Designing a minibinder against Mini-ribonuclease 3

The target is Mini-ribonuclease 3, an RNA-processing enzyme from a bacterium of the Terrabacteria group. Its binding site spans several helices and adjoining loops, mixing hydrophobic, polar and charged side chains.

Target sequence: MAPQMSEESLNPAQPQKSNKGWFSFDPSKPVEQLPPLALAYMGDAIHEVAIRQYLLSGKNLRPHHLHRSSTSFVSAGAQAKILAHLEPSLTEAESNVVRQGRNAKSGTIPKNASVIDYRYATAWECLLGYLYYKGEHARMEQLITEGIRHLEKQS

Starting binder, 63 residues: QSHFYRRLARAKMQLQYAKDTYYEYEDHYYDHGGDDDDADDVLRAYRARQRALRVFVRLLAQL

In silico complex, binder last:
Amino acid sequence: MAPQMSEESLNPAQPQKSNKGWFSFDPSKPVEQLPPLALAYMGDAIHEVAIRQYLLSGKNLRPHHLHRSSTSFVSAGAQAKILAHLEPSLTEAESNVVRQGRNAKSGTIPKNASVIDYRYATAWECLLGYLYYKGEHARMEQLITEGIRHLEKQS
Amino acid sequence: QSHFYRRLARAKMQLQYAKDTYYEYEDHYYDHGGDDDDADDVLRAYRARQRALRVFVRLLAQL
């Protein structure tokens, strides 16, 4: 006589990576259906938090230093450098998210801005938002940490 | 549809530009000792960033 299986053991595996962010607020759509710019909206905040936490872990906490250092890490140019450095080490899924974020087209750009930098920055933010909602926090930290290390070497 | 997504992408780029501009003015303020004119420039850039953020978020909320 085969053992009777419970409803839970017979169900498909529940989505374990649906919104594993810091808080219990689920997005209104599954992560895979969130538009790239919605992911970038979240990723922008994640990048800012990471940089501020990094800077506050340093020796110089004077407001002047924190503001100058923040500019070096949070600009579109800085984010573009991070993504370009990390791109060879991305998984197929991560590369696909980056491609979607990079393909968000706009119209007229400011005279002294680089379209490539803005597209790459948006792609980086898309990747962070994606990893955040998938609950890939260790991966997200790994990429952010290497990105920071890369920017430090270029100063 | 495609018009909406182009507006949203433009708003994102405008927001990123406003953020970068704010950082540049803030950096200049601290690099040069900061006077009232430099402080006014920082405040103006901050306000422009907040306006761009509101536009982007308003469009994003229509998804």
């Amino acid at each position: 006589m085969a053992p009777q299986m419970s409803e839970e053991s017979l169900n498909p595996a529940q989505p374990q990576k649906s919104n594993k962010g810091w808080f219990s607020f689920d997005p209104s759509k599954p992560v895979e259906q969130l538009p790239p710019l919605a992911l970038a909206y979240m990723g922008d905040a994640i990048h800012e938090v990471a940089i501020r936490q990094y800077l506050l872990s340093g020796k110089n906490l004077r407001p002047h230093h924190l503001h100058r250092s923040s500019t070096s890490f949070v600009s579109a140019g800085a984010q573009a450098k991070i993504l370009a450095h990390l791109e060879p080490s991305l998984t197929e899924a991560e590369s696909n998210v980056v491609r979607q974020g990079r393909n968000a087209k706009s119209g007229t750009i400011p005279k002294n801005a680089s379209v490539i930098d803005y597209r790459y920055a948006t792609a980086w933010e898309c990747l962070l938002g994606y990893l955040y909602y998938k609950g890939e926090h260790a991966r997200m930290e790994q990429l952010i940490t290497e990105g920071i290390r890369h920017l430090e070497k270029q100063s | 549809q495609s018009h909406f997504y182009r507006r949203l992408a433009r708003a994102k780029m405008q927001l990123q530009y406003a953020k970068d501009t704010y950082y540049e003015y803030e950096d200049h303020y601290y690099d040069h000792g900061g006077d009232d004119d430099d402080a006014d420039d920082v405040l103006r850039a901050y306000r422009a960033r907040q306006r761009a953020l509101r536009v982007f978020v308003r469009l994003l909320a229509q998804l």

All structures and binding outcomes here come from computation, not measurement. Each step makes one or two substitutions in the incumbent, the best binder so far, which is replaced only when a variant comes out ahead. Residues belong to the binder unless marked as the target's.

1. Phe56, in the second helix, rests against target Tyr41. What does Phe56→Val do? Prediction: The variant comes out behind, with no reliable placement on the target. Valine probably cannot cover the tyrosine as a phenyl ring does.

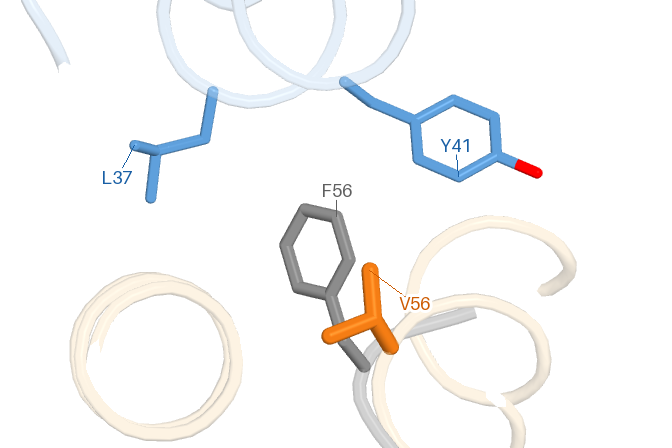
Phe56→Val beside target Leu37 and Tyr41, with the old side chain gray, the new one orange and target residues blue. The close-ups each come from a single predicted structure, whose polar contacts are dashed; the discussion ignores those that don't recur across predictions.

2. In the first helix, Gln16 contacts target Ala76 and Tyr118, while Glu26 hydrogen-bonds to target His67. How do Gln16→Gly and Glu26→Leu fare together? Prediction: They finish about level with the incumbent, which stays. Gly16 only grazes target Tyr118, and Leu26 meets target His67 without a hydrogen bond. A new bond from Asp20 to target Tyr118 may offset the losses.

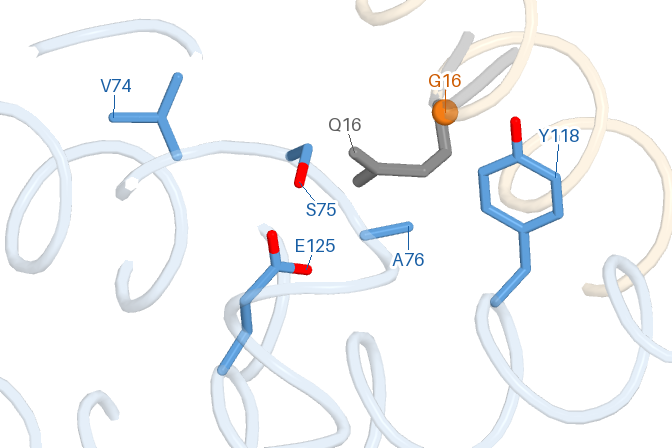
Gln16→Gly near target Ala76, Tyr118 and Glu125.

3. What if Glu26→Arg reverses the charge of the residue bonded to target His67? Prediction: The calculation favors it, and Arg26 is carried forward. Arginine still lies against target His67 and now hydrogen-bonds to target Thr71, probably thanks to its longer reach. Lys12 also gains contact with target Thr122.

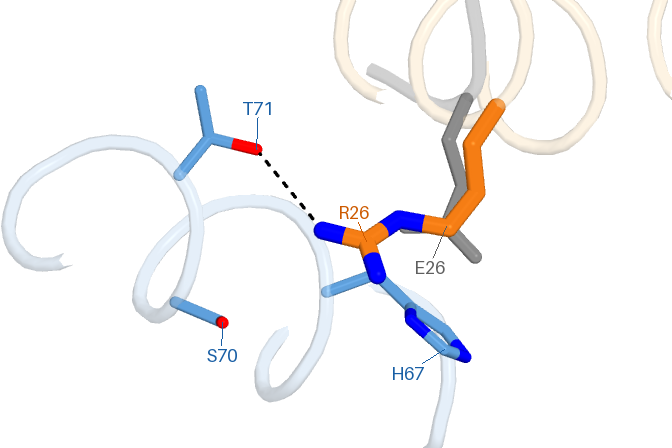
Glu26→Arg beside target His67, Ser70 and Thr71.

4. Lys12, in the first helix, touches target Leu37, hydrogen-bonds to target Thr122 and forms a salt bridge with target Glu125. What follows from Lys12→Asn? Prediction: It is predicted to impair binding severely, and no dependable complex emerges. A short, neutral amide cannot supply the salt bridge, which likely matters.

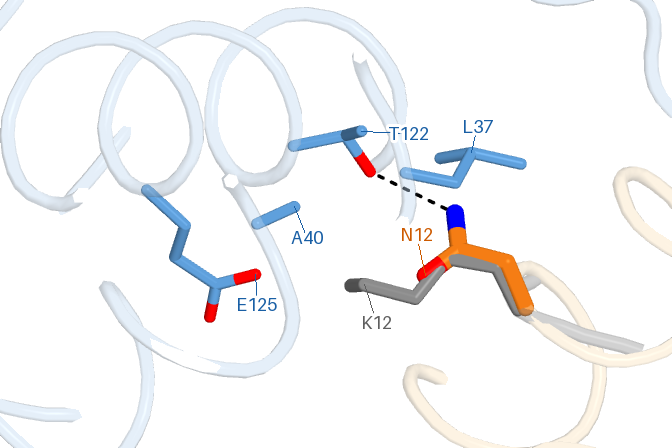
Lys12→Asn among target Leu37, Thr122 and Glu125.

5. Tyr17, further along that helix, leans on target Tyr118. What happens when Tyr17→His accompanies Lys12→Asn? Prediction: The pair underperforms in silico, though less badly than Lys12→Asn alone. Asn12 keeps its contacts with target Leu37 and Thr122 but lacks the salt bridge. New hydrogen bonds, from His17 to target Tyr118 and from Gln16 to target Thr122 and Glu125, may partly compensate.

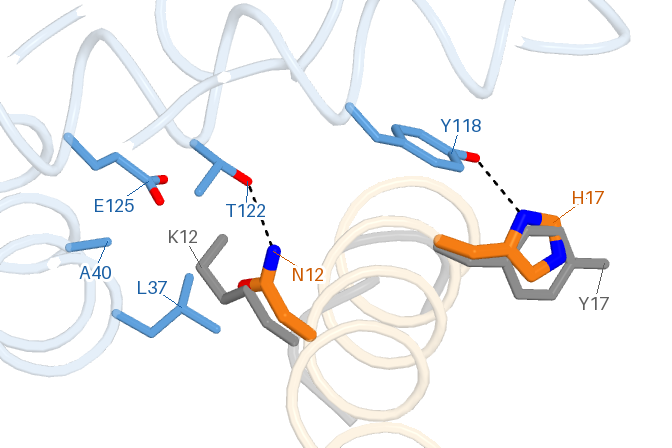
Lys12→Asn and Tyr17→His with target Leu37, Tyr118, Thr122 and Glu125.

6. Arg26 touches target His67, Asp27 touches target Arg68, and both hydrogen-bond to target Thr71. Where do Arg26→Glu and Asp27→Trp leave the design? Prediction: It falls far behind, and its position on the target is uncertain. Undoing the gain at position 26 probably contributes, and bulky tryptophan may fit poorly in aspartate's polar niche.

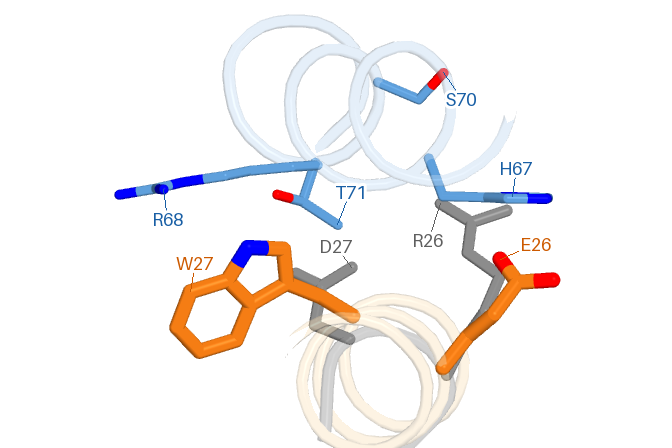
Arg26→Glu and Asp27→Trp beside target His67, Arg68 and Thr71.

7. How about Asp27→Glu, which lengthens the acid next to target Arg68 and Thr71 by one carbon? Prediction: The calculation strongly disfavors it. Glu27 still touches target Arg68, but neither it nor Arg26 bonds to target Thr71. With charge unchanged, side-chain length appears to be the issue.

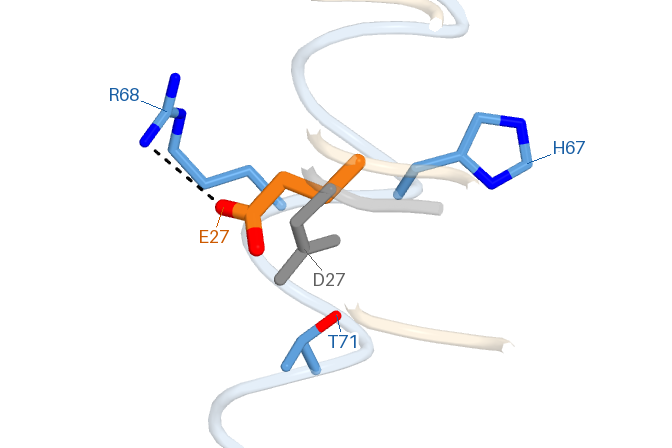
Asp27→Glu with target His67, Arg68 and Thr71.

8. Arg10, in the first helix, lies against target loop residues Thr108 and Ile109, while Arg26 engages target His67 and Thr71. What comes of Arg10→Leu with Arg26→Met? Prediction: They are predicted to destabilize the complex greatly, leaving no trustworthy binding geometry. Methionine cannot donate arginine's hydrogen bond, but either substitution could be responsible.

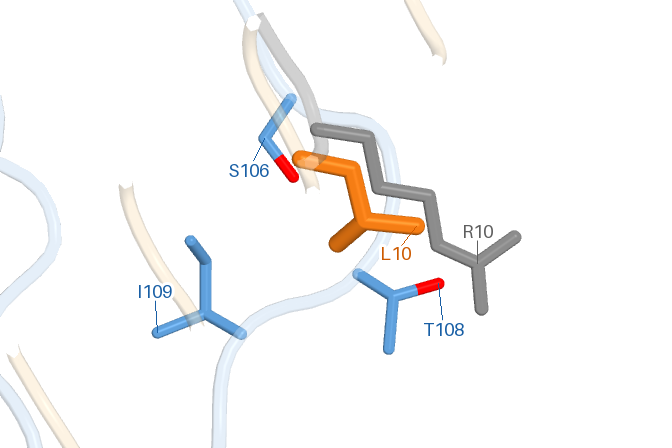
Arg10→Leu near target Ser106, Thr108 and Ile109.

9. Toward opposite ends of the first helix, Leu8 touches target Leu37, and Asp31 hydrogen-bonds to target His64 and pairs with target Arg68. What is the effect of Leu8→Ile and Asp31→Asn? Prediction: This variant comes out behind. Ile8 keeps its contact, and Tyr5 now also engages target Leu37. Asn31 hydrogen-bonds to target Arg68 but loses the salt bridge and the bond to target His64, a plausible cost that is not tested alone.

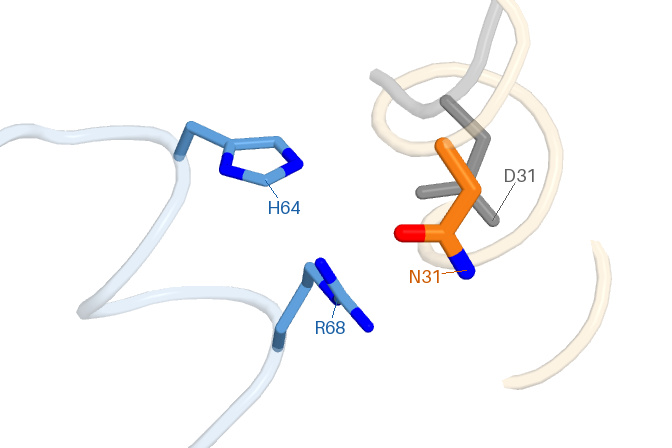
Asp31→Asn beside target His64 and Arg68.

10. Tyr5, early in the first helix, only brushes target Lys105, and Leu43, in the second, makes no lasting target contact. What do Tyr5→Glu and Leu43→Arg bring? Prediction: They are predicted to improve binding, and both join the incumbent. Glu5 still only brushes that lysine, and Arg43 finds no steady target partner. Gln16 gains a hydrogen bond to target Glu125 as Lys12 loses one to target Thr122. These contacts do not explain the gain.

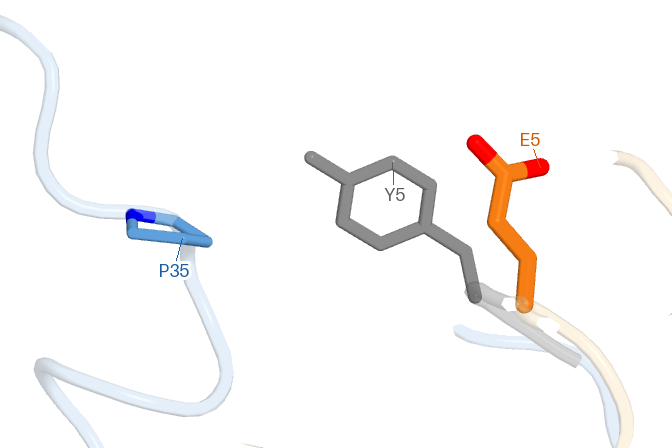
Tyr5→Glu shown with target Pro35.

11. Leu60, in the second helix, nestles against target Leu37, Ala38 and Tyr41. How does Leu60→Tyr compare? Prediction: It underperforms badly in silico, with no convincing bound arrangement. This hydrophobic patch seems to suit leucine better than a larger ring with a polar tip.

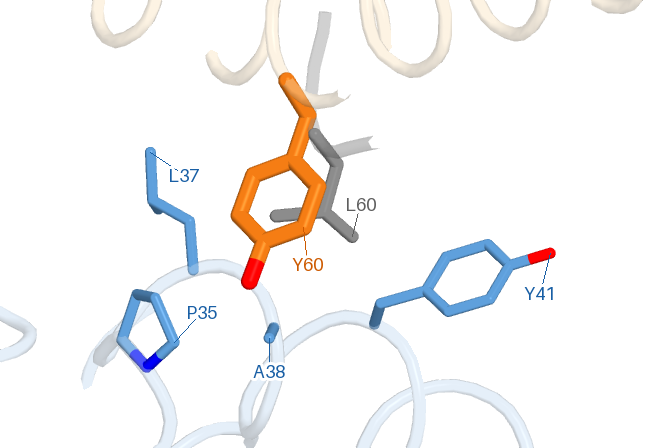
Leu60→Tyr among target Leu37, Ala38 and Tyr41.

12. Met13, in the first helix, contacts target Val115, Tyr118 and Arg119, while Asp31 engages target His64 and Arg68. What about Met13→His with Asp31→Thr? Prediction: The pair is heavily disfavored, and the binder cannot be placed reliably. Losing a flexible hydrophobic side chain, a salt bridge or both could account for this.

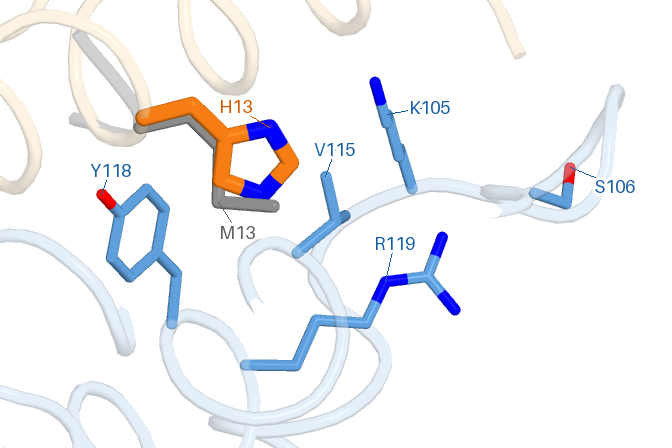
Met13→His near target Val115, Tyr118 and Arg119.

13. Ala9, in the first helix, sits against target Ala104, Lys105 and Ser106, and Val57, in the second, against target Tyr41. How do Ala9→Gly and Val57→Ile perform? Prediction: Computed binding is essentially unchanged, so the incumbent stays. Gly9 only skims target Leu37 and Lys105, while Ile57 keeps the tyrosine contact. Both may be tolerated, or their effects may cancel.

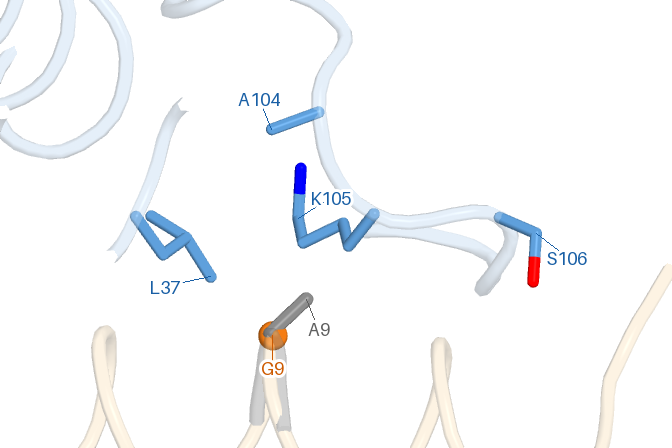
Ala9→Gly beside target Leu37, Ala104, Lys105 and Ser106.

14. Gln14, in the first helix, has no persistent target partner, whereas Leu60 covers target Leu37, Ala38 and Tyr41. What results from Gln14→Leu and Leu60→Lys? Prediction: The variant lands far behind, with its binding mode unresolved. A charge on the hydrophobic patch is the likelier cause, though Leu14 may contribute.

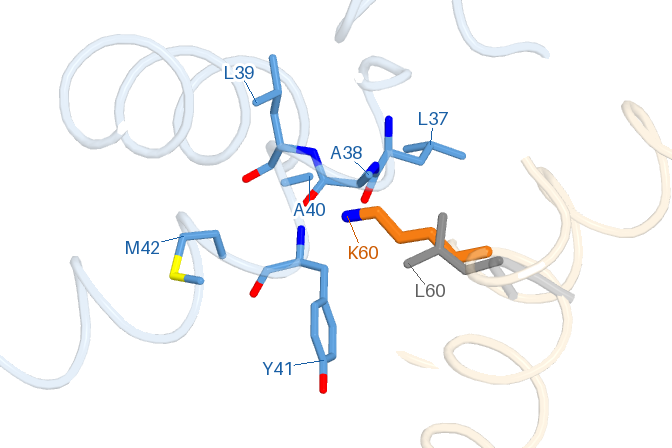
Leu60→Lys, overlaid on the incumbent's pose, with target Leu37, Ala38 and Tyr41.

15. Along the first helix, Lys19 forms salt bridges with target Asp44 and Glu125, and Tyr30 lies across target His64 and His67. What do Lys19→Arg and Tyr30→His do? Prediction: Together they are predicted to impair binding sharply. Arg19 keeps the bridges, but His30 touches only target His64. Lys12 and Tyr23 also lose contacts, and Gln16 switches its hydrogen bond from target Glu125 to the backbone of target Tyr118. The smaller ring, the bulkier arginine or both may disturb the fit.

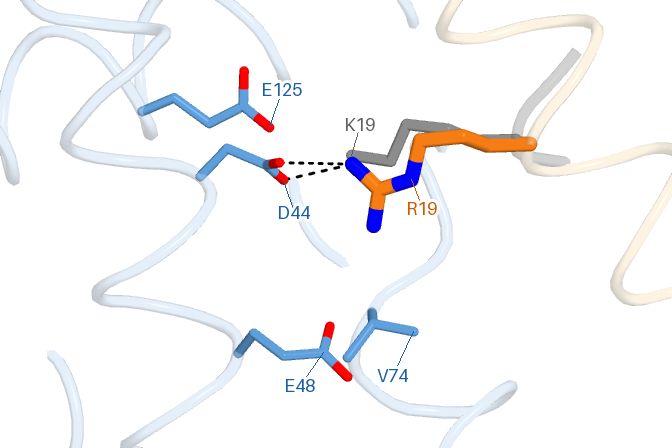
Lys19→Arg among target Asp44, Glu48 and Glu125.

16. Ala9 adjoins the target loop at Ser106, and Leu60 the target patch around Ala38. How do Ala9→Arg and Leu60→Gln turn out? Prediction: The calculation disfavors them by a wide margin and yields no credible placement. Arginine may crowd the loop, and glutamine may be too polar for the patch.

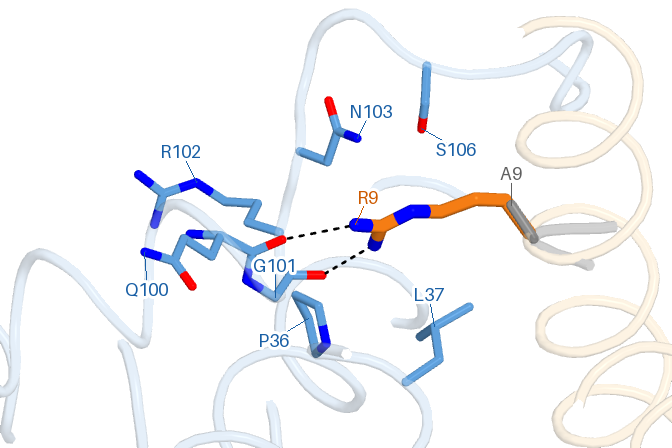
Ala9→Arg near target Leu37, Asn103 and Ser106.

17. Asp27 and Asp31 both contact target Arg68, and bond to target Thr71 and His64 respectively. What follows from Asp27→Phe and Asp31→Ser? Prediction: The complex is predicted to be much less stable. Phe27 rests on target His67 and Arg68, while Ser31 scarcely reaches target His64. Losing the aspartates' hydrogen bonds and salt bridge probably outweighs gains elsewhere, such as a bond from Tyr23 to target Glu48.

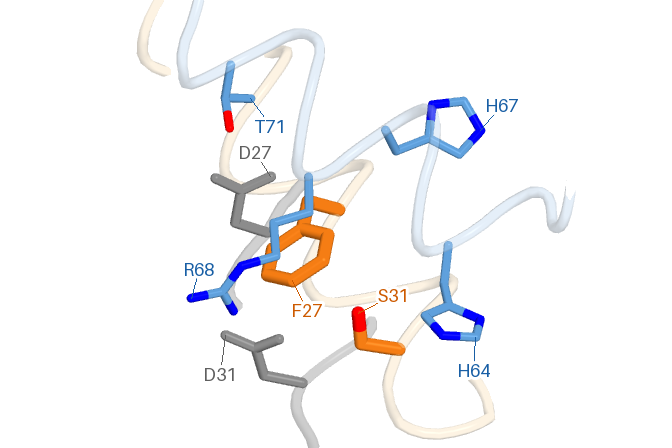
Asp27→Phe and Asp31→Ser with target His64, His67, Arg68 and Thr71.

18. Ala9 meets target Ala104 through Ser106, while Arg10 now only grazes target Ser106 and Thr108. What happens with Ala9→Gly and Arg10→Thr? Prediction: The pair outperforms the incumbent in silico, and both are kept. Gly9 makes only light contact, and Thr10 hydrogen-bonds to the backbone of target Gly107. Since Gly9 brings no net gain alongside Ile57, this bond is a plausible cause, although Thr10 is never tested alone.

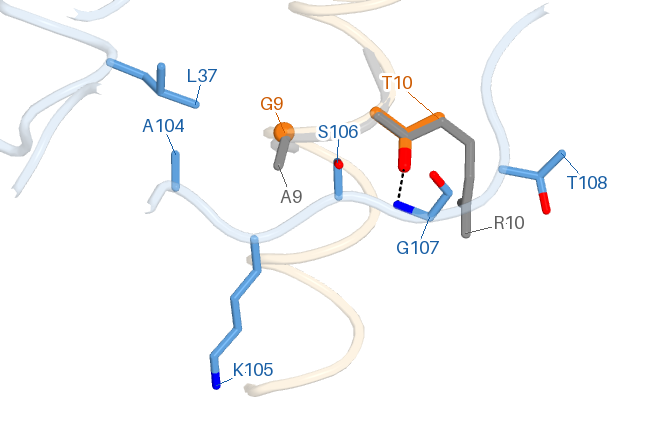
Ala9→Gly and Arg10→Thr beside target Leu37 and Ala104 through Thr108.

The best design carries Tyr5→Glu, Ala9→Gly, Arg10→Thr, Glu26→Arg and Leu43→Arg, and comes out far ahead of the start in the prediction. In its confidently modelled interface, Glu5 forms a salt bridge with target Lys105.

Final sequence: QSHFERRLGTAKMQLQYAKDTYYEYRDHYYDHGGDDDDADDVRRAYRARQRALRVFVRLLAQL

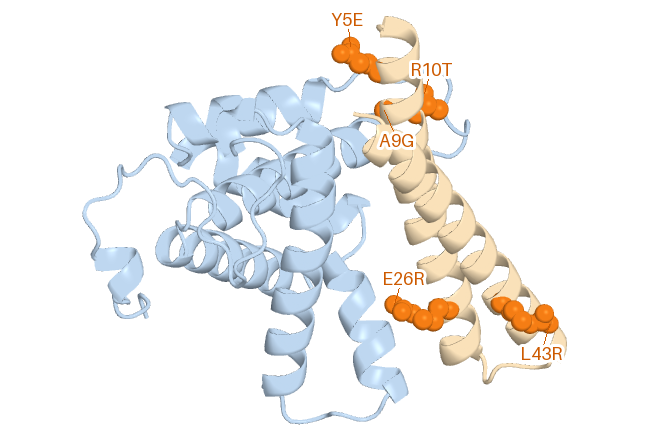
The final complex, with the target pale blue, the binder pale orange and side chains that differ from the start as orange spheres.

Against this target, the predictions favor a first helix with well-placed charges. Lys12 and Lys19 face the acidic area formed by target Asp44 and Glu125. Further along, long Arg26 and short Asp27 hydrogen-bond to target Thr71, and Asp27 and Asp31 pair with target Arg68. Hydrophobic and aromatic side chains supply the packing: Met13 and Tyr17 on target Tyr118, Tyr23 on target Val74, and Tyr30 on target His64 and His67.

On the second helix, the predictions favor aromatic Phe56 and aliphatic Leu60 over target Leu37 and Tyr41. Beside the target loop they favor small Gly9 and Thr10 as a pair, and Glu5 and Arg43 are likewise supported only together. They disfavor a short, neutral residue at 12, larger residues at 27 (even glutamate) and valine at 56, along with every tested variant that removes the charge at 31 or puts a polar or charged group at 60.